# Building a minibinder along a strand of LptE

Let's begin with a phenylalanine. It sits on a helix of our target, the LPS assembly lipoprotein LptE from Rhodococcus, close to an aspartate and a glutamate and beside the strand that ends the chain shown here. Facing it is a minibinder of 75 residues.

The target sequence, possibly one domain of the protein: MNTYAVDIQAAAAVAPFNVAVTAPEGFDQAVRRALRKLEDNGAHRVLAVRPNPSEYDSHAYEVEVQATAEVEFKDDVFTVTVAAPEGFDQAERRAIRRAVQRAAEWNAENAGANLPHRPESKSEYRVVSIGLTV

The starting binder: DFDALAVAKLIVSLGLGVQIQQFRDKRGEPYYILTFNRPLTDDERRRLADFIRENYDYEFTPDGDDPNVYLVRRI

Computed backbone of the complex, before any changes:
């Protein structure tokens, strides 16, 4: 049984934000206009598009976005221990999957607690080192 | 590429313990720091260096001034 200690850094938490746009042509236009307003070059992901009509703007939308480009990682390192019979590459994959799963579970357990949301994508975690003692 | 488990088996067969740490350089290429539980004899060092060089085209060289610590990196 090969058990690895995988040292991981999480991305700094990035809060999503809303971009208000008018989009007479609907949801796809709202996304395009929101990203243009941000001068986006692939630097954001869209989380939600919500119609927000009023008596003064029946085609208003709120487009919820989150910055994704050039992820900055926190200095804090945490360790995930995994079994990986196939070696270091498997250990890396398993440790990242577990880190993401733990973050998702924590976010669910702390929903409504007014605590920072932890990142839930694999690209928001990086391996610093992988140790094996034999 | 480098098979750390095959190298670990050779190390254990010599009666040694080792901690193997994998890191990646800026280009994403893996390199390893091996820390042994005791200093290696000249024969042990030579056998490990030859095995690693011949099978993986990696070098096995002392890392810093700790006699138990070695760098394993692609040539």
């Amino acid at each position: 049984m090969n058990t690895y200690a995988v040292d991981i850094q999480a991305a700094a938490a990035v809060a999503p934000f809303n971009v208000a746009v008018t989009a007479p042509e609907g949801f796809d236009q709202a996304v395009r206009r929101a990203l243009r307003k941000l001068e986006d070059n692939g630097a954001h992901r869209v989380l939600a598009v919500r119609p927000n009509p009023s008596e003064y703007d029946s085609h208003a939308y709120e487009v919820e976005v989150q910055a994704t480009a050039e992820v900055e990682f926190k200095d804090d390192v945490f360790t995930v221990t995994v079994a990986a019979p196939e070696g270091f590459d498997q250990a890396e994959r398993r440790a990242i999957r577990r880190a993401v799963q733990r973050a998702a579970e924590w976010n669910a357990e702390n929903a409504g607690a007014n605590l920072p949301h932890r990142p839930e994508s694999k690209s928001e975690y990086r391996v610093v080192s992988i140790g094996l003692t034999v | 590429d480098f098979d750390a488990l095959a190298v670990a088996k050779l190390i254990v067969s010599l009666g040694l313990g080792v901690q193997i740490q994998q890191f990646r350089d800026k280009r994403g290429e893996p390199y390893y720091i091996l820390t042994f539980n005791r200093p290696l004899t000249d024969d042990e060092r030579r056998r490990l260096a030859d095995f690693i060089r011949e099978n993986y085209d990696y070098e096995f060289t002392p890392d810093g001034d700790d006699p138990n610590v070695y760098l394993v990196r692609r040539i």

Every structure and effect we discuss is a model's prediction, plausible but untested by experiment.

At the outset, the binder's first strand runs along the target's, with V18, I20 and Q22 making backbone hydrogen bonds to target V134, L132 and I130, respectively. Binder A4, I20 and Q22 gather around our phenylalanine, F88. Binder V12 rests against target V134, F23 lies against target S129, and R24 forms salt bridges with target D89 and E92.

Substitutions are always in the binder. Each variant is built on, and compared with, the best design so far, which we call the incumbent.

## I20K and Q22M

Our model suggests that I20K with Q22M severely hinders recognition of the target. Both original side chains lie against target F88, and with them replaced, the model cannot place the binder reliably. A charged lysine plausibly suits that greasy spot poorly, though methionine may share the blame. We keep the starting design.

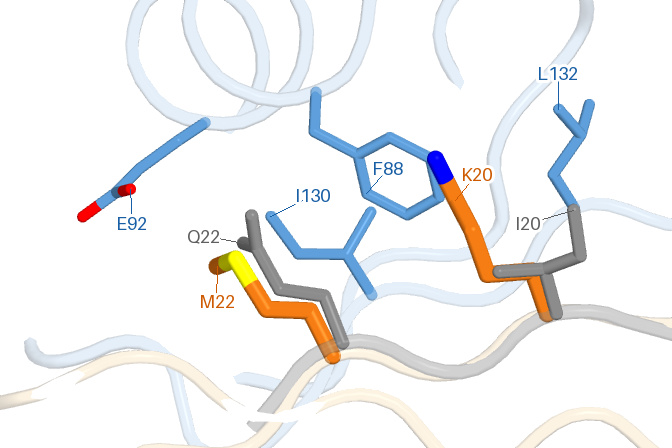
I20K and Q22M laid onto the earlier design's pose near target F88, E92, I130 and L132, with old side chains gray, new ones orange and target residues blue. In every panel, a dashed line is a polar contact in that particular model; a bond that most other predictions lack is treated as absent in the text.

## L5R and V18A

In the L5R, V18A mutant, predicted binding is preserved. On the binder's first helix, L5 only grazes the target, and arginine likewise just brushes target P85 and E86. A18 keeps the hydrogen bond to target V134, which belongs to the backbone and needs no valine side chain. With nothing gained, the incumbent stays.

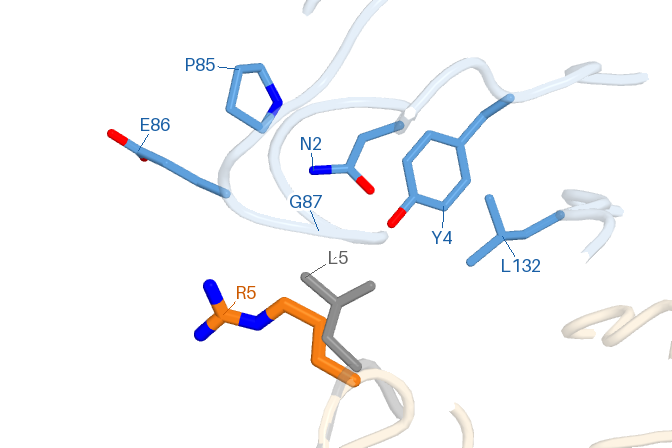
L5R beside target N2, Y4, P85, E86, G87 and L132.

## L5Y and F23V

The L5Y, F23V variant is predicted to engage the target far less strongly than the incumbent. No dependable pose emerges. Tyrosine puts a bulky ring where leucine had only glancing contacts, while valine removes the ring that lay against target S129. Either crowding or lost packing could be responsible, and we discard both substitutions.

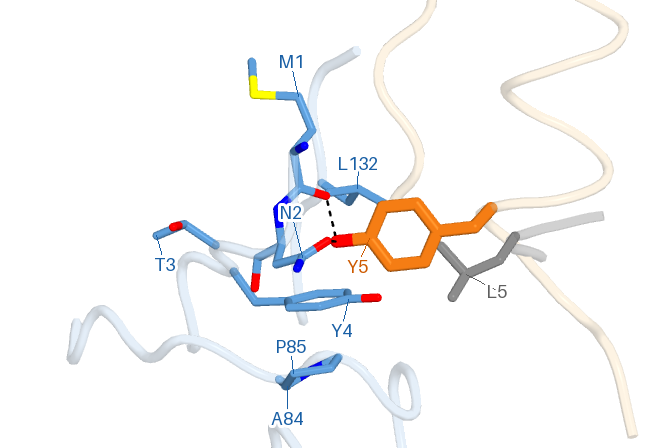
L5Y near target M1, N2, Y4, P85 and L132.

## I20L and Q22N

The model suggests that I20L with Q22N hinders recognition. These look like conservative changes, yet the binder's placement becomes uncertain. Leucine moves a branch point, and asparagine shortens the side chain that reached target F88 and I130. Packing here may be sensitive to shape and reach, so the pair is set aside.

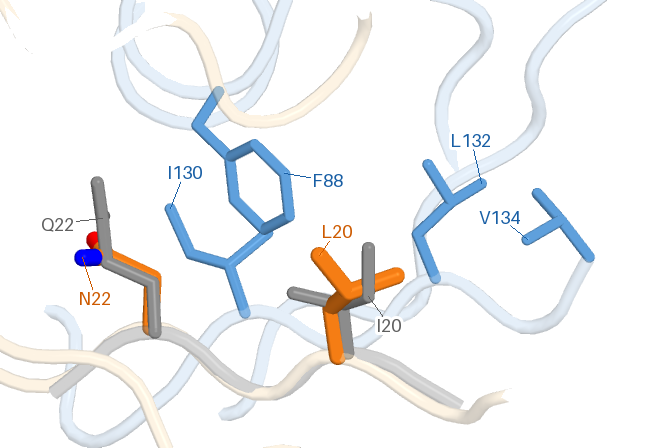
I20L and Q22N with target F88, I130, L132 and V134.

## Q21K

With Q21K, predicted binding is enhanced. Glutamine merely skims target I130 and G131, whereas lysine forms a salt bridge with target D7. Side chains alternate along a strand, so position 21 points away from the F88 side and can reach a different partner. The new charge pair is the likely reason for the gain, and this variant becomes the incumbent.

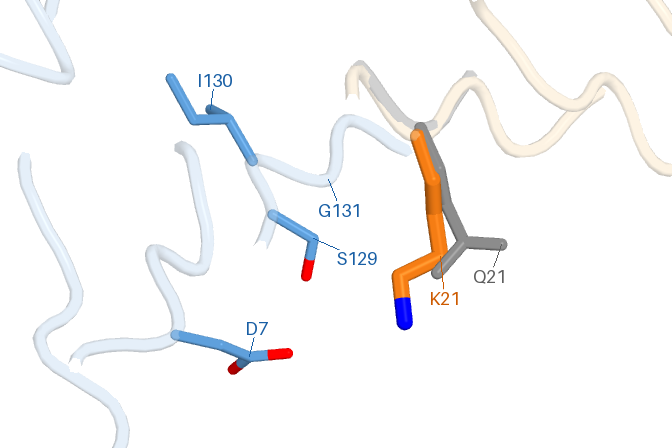
Q21K with target D7, S129, I130 and G131.

## K21R

The K21R variant is expected to engage the target about as strongly as the incumbent. Arginine keeps the salt bridge to target D7, hydrogen bonds to target S129, and lies against S129 and G131. The added contacts bring no clear benefit, which suggests that the positive charge is what counts. Lysine stays.

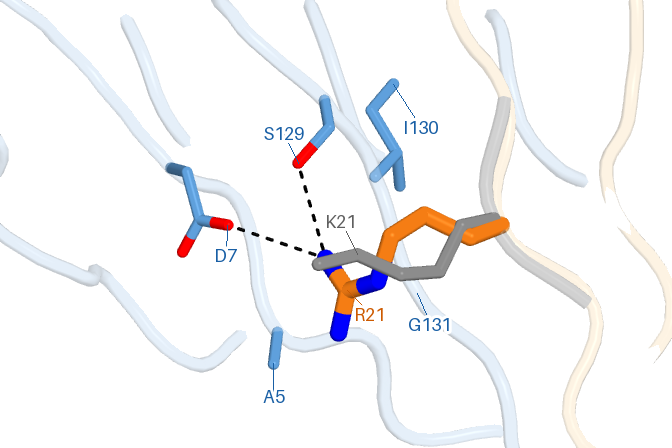
K21R with target A5, D7, S129, I130 and G131.

## Q19E and K21E

Our model suggests that Q19E with K21E greatly hinders recognition. It no longer settles on a trustworthy complex. Position 19 had only a light touch on target L132 and T133, but position 21 now offers an acid where lysine paired with target D7. Repulsion is a reasonable inference, although we cannot separate the two glutamates. Neither is kept.

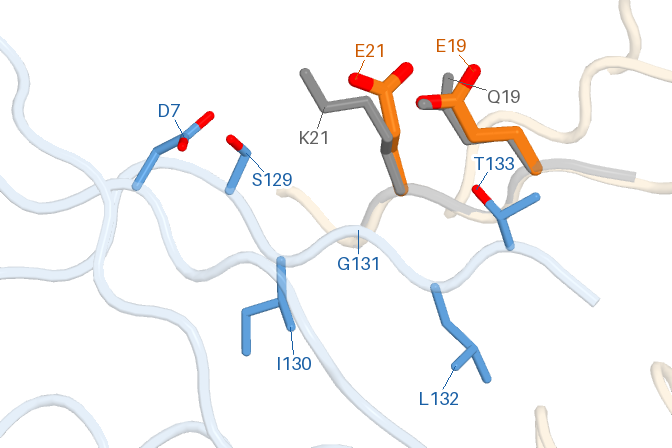
Q19E and K21E with target D7 and the strand from S129 to T133.

## I20V and Q22N

In the I20V, Q22N mutant, predicted binding is sharply diminished. Both side chains facing target F88 get shorter, and the pose is again unresolved. Too little may be left to cover the ring. Q22N has now appeared in two unfavorable pairs, which makes it a suspect without isolating it. The incumbent stands.

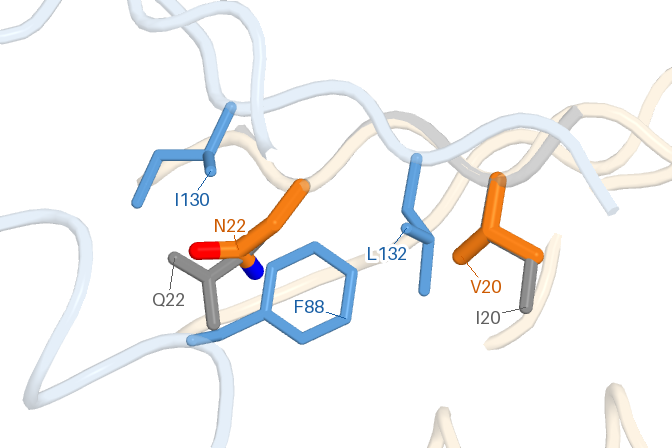
I20V and Q22N with target F88, I130 and L132.

## V18Q

The V18Q variant is predicted to engage the target less strongly than the incumbent. Glutamine retains the backbone bond to target V134 and adds side-chain packing there, as does binder A8. So the contacts do not explain the loss. Perhaps a long polar side chain is uncomfortable beside a hydrophobic valine. We stay with V18.

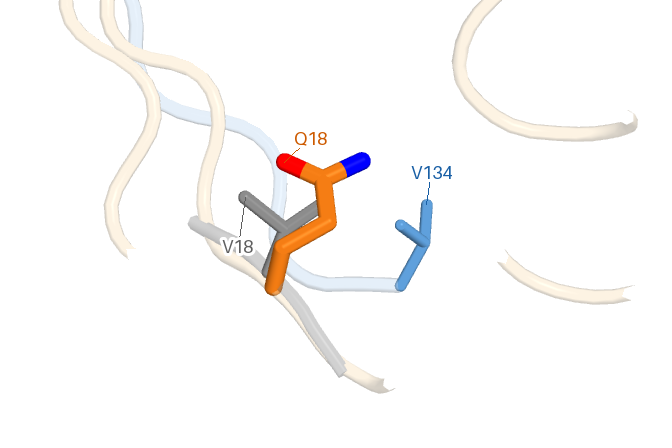
V18Q beside target V134.

## A8N and V12A

The model suggests that A8N with V12A hinders recognition. Both sit on the binder's first helix. Asparagine, like the alanine before it, hardly reaches target V134, while trimming V12 removes its packing there. Binder V18 also loses its backbone bond to V134.

Binder L5 and Y32 pick up contacts with target N2 and F88, respectively, but apparently cannot make up for a loosened end of the strand. We drop the pair.

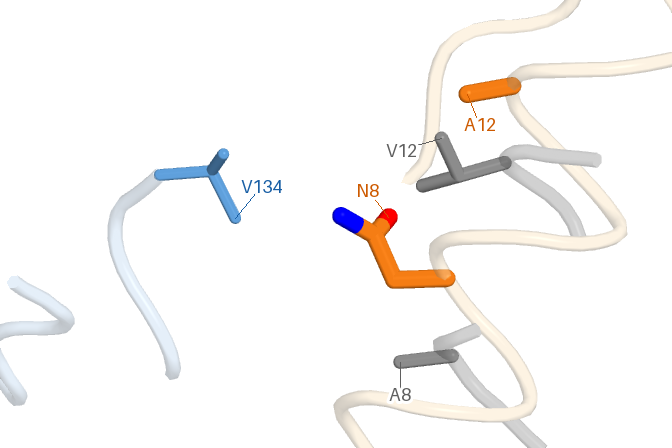
A8N and V12A around target V134.

## F23W and R24I

With F23W and R24I, predicted binding is diminished. Tryptophan spreads across target V128 and S129, and binder K21 also meets S129. Isoleucine, however, only brushes target V128 and cannot replace arginine's salt bridges to target D89 and E92. Losing those probably outweighs the added packing, and the incumbent remains.

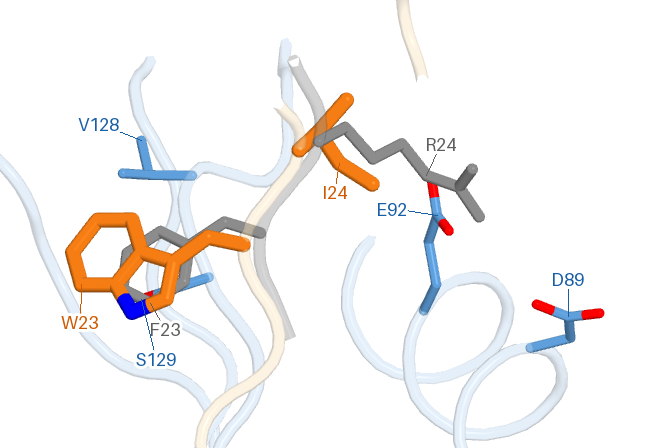
F23W and R24I with target D89, E92, V128 and S129.

## Q19M

The Q19M variant is computed to engage the target about as strongly as the incumbent. Methionine sits as loosely by target L132 and T133 as glutamine does, although binder K21 gains contact with target S129. Greasiness alone seems to buy little at position 19, and the substitution is not adopted.

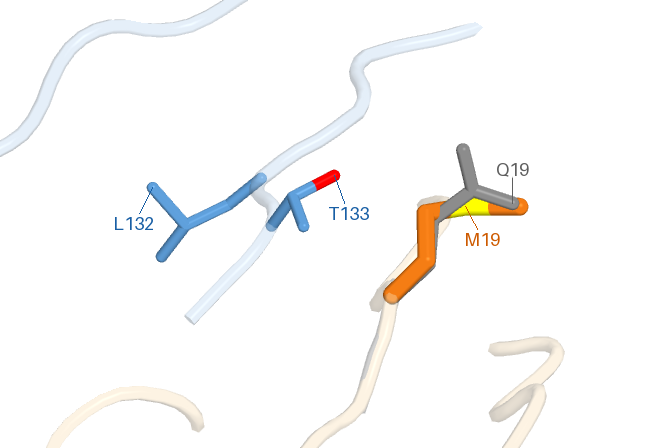
Q19M beside target L132 and T133.

## L5P

Our model suggests that L5P hinders recognition. Leucine's scattered, faint contacts dwindle to a brush with target Y4 and G87. Proline also lacks a backbone amide hydrogen and restricts the chain, so it may disturb the helix carrying binder A4 toward target F88. We retain leucine.

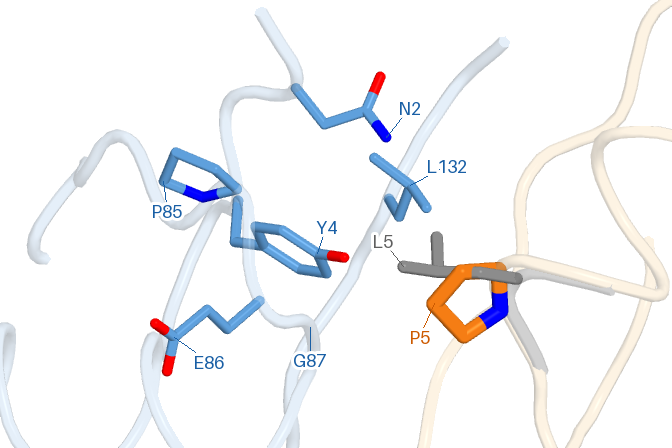
L5P with target N2, Y4, P85, E86, G87 and L132.

## Q19L and Q22R

In the Q19L, Q22R mutant, predicted binding is enhanced. Leucine settles against target G131, where the absence of a side chain leaves room. R22 keeps glutamine's backbone bond to target I130 and its packing against F88, and adds salt bridges to target D89 and E92.

Arginine suits this spot because its long stem can lie along a ring while its charged tip reaches the acids. That is an appealing explanation, but leucine may contribute too. Both go forward in the new incumbent.

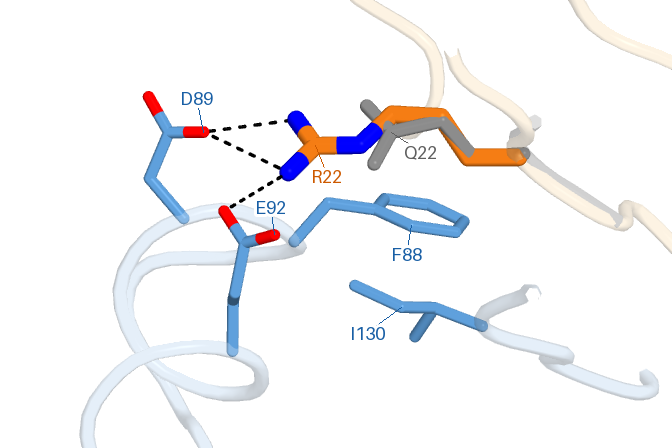
Q22R with target F88, D89, E92 and I130.

## D1S and V18A

The D1S, V18A variant is predicted to engage the target more strongly than the incumbent. Neither aspartate nor serine at the binder's first position makes lasting contact, and A18 keeps valine's backbone bond to target V134. The contacts offer no explanation. Removing a negative charge might help against an acidic target, but that is conjecture. We carry both substitutions forward.

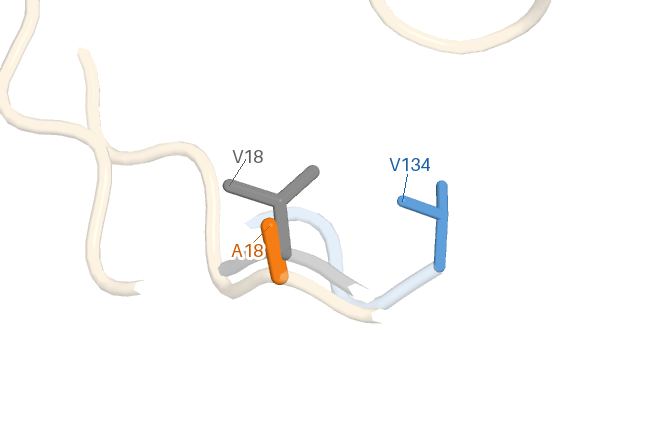
V18A beside target V134.

## L5M and L19F

The model suggests that L5M with L19F hinders recognition. In the incumbent, L5 rests on target G87, whereas methionine turns to target N2. Phenylalanine broadens position 19's contact from target G131 to L132 and T133 as well. Binder I20 gains target V134 and K21 gains target S129, but V12 loses its hold on V134. The fit may be shifting rather than tightening, and we keep both leucines.

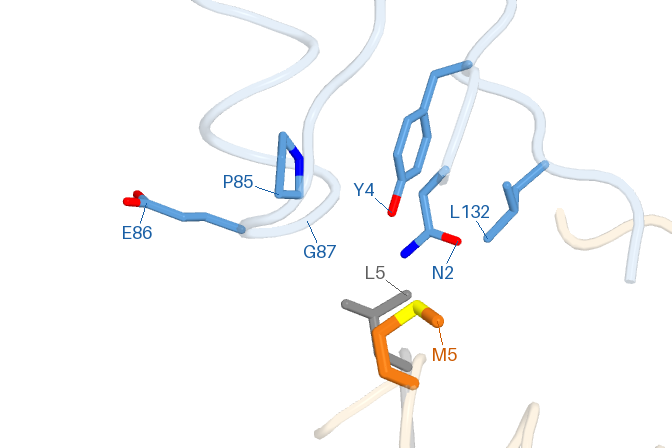
L5M with target N2, Y4, P85, E86, G87 and L132.

## A18V and L19F

With A18V and L19F, predicted binding is diminished. Valine adds packing against target V134 while keeping the backbone bond, and phenylalanine again covers target G131 through T133. Once more, binder K21 meets target S129 and V12 slips off V134. The repeated pattern points toward the bulky ring, though it is never tested alone. The incumbent is unchanged.

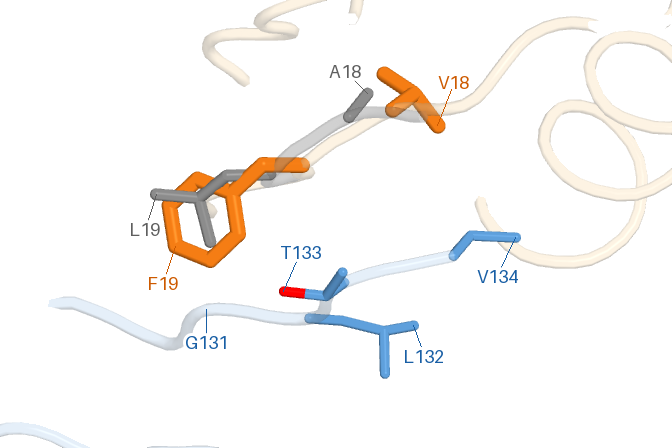
A18V and L19F with target G131, L132, T133 and V134.

## A18G and I20L

The A18G, I20L variant is expected to engage the target about as strongly as the incumbent. The backbone bonds to target V134 and L132 survive. L20 trades packing with target F88 for V134, binder L19 gains target L132, and V12 loses V134.

Notice that leucine at position 20 is tolerated here, which deepens our suspicion of Q22N in the earlier pair. Losing V12's contact, too, need not always carry a cost. We keep the incumbent.

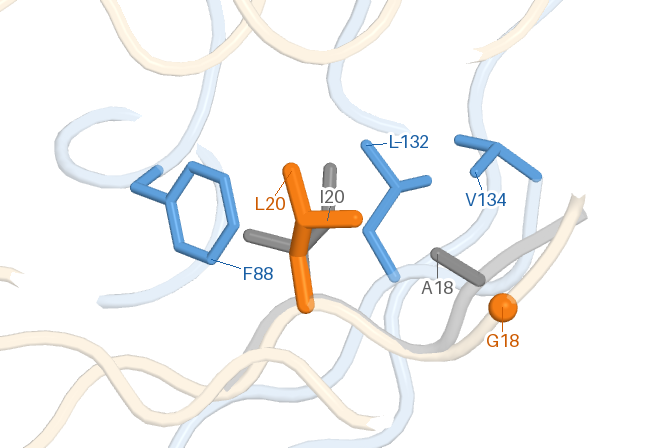
A18G and I20L with target F88, L132 and V134.

## What this target wants from a binder

The best design overall carries D1S, V18A, Q19L, Q21K and Q22R. It is predicted to bind far better than the starting design, and the model is confident of its interface.

Its sequence: SFDALAVAKLIVSLGLGALIKRFRDKRGEPYYILTFNRPLTDDERRRLADFIRENYDYEFTPDGDDPNVYLVRRI

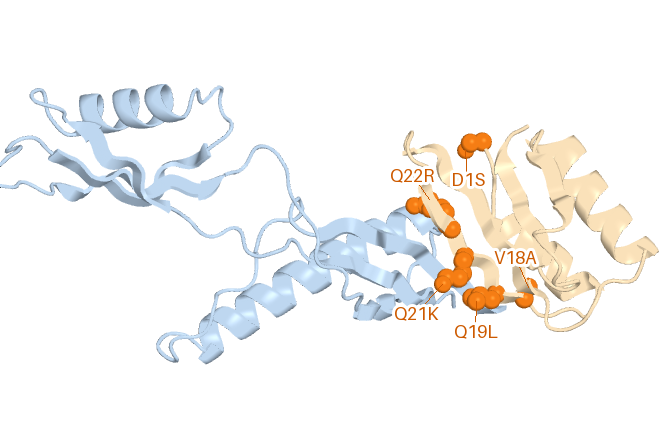
The whole final complex, with the target pale blue, the binder pale orange and side chains that differ from the start as orange spheres.

The predictions favor a binder strand whose positions 18, 20 and 22 pair through their backbones with target V134, L132 and I130. Position 18 does well with a small side chain. Position 19 accommodates leucine over target G131, position 20 suits isoleucine or leucine, and F23 lies against target S129. From the helix, binder A4 meets target F88, L5 meets G87, and A8 and V12 meet V134.

Around that core, the predictions favor positive charge: lysine or arginine at binder position 21 for target D7, and arginines at 22 and 24 for target D89 and E92.

They disfavor proline at binder position 5 and glutamine at 18. With less certainty, since these changes came in pairs, they also argue against acids at 19 and 21, phenylalanine at 19, lysine at 20, asparagine at 22, shrinking V12 or F23, and giving up R24. Extra contact alone is a poor guide. What the model favors is a well-paired strand, snug packing around target F88, and a positive partner for the nearby acids.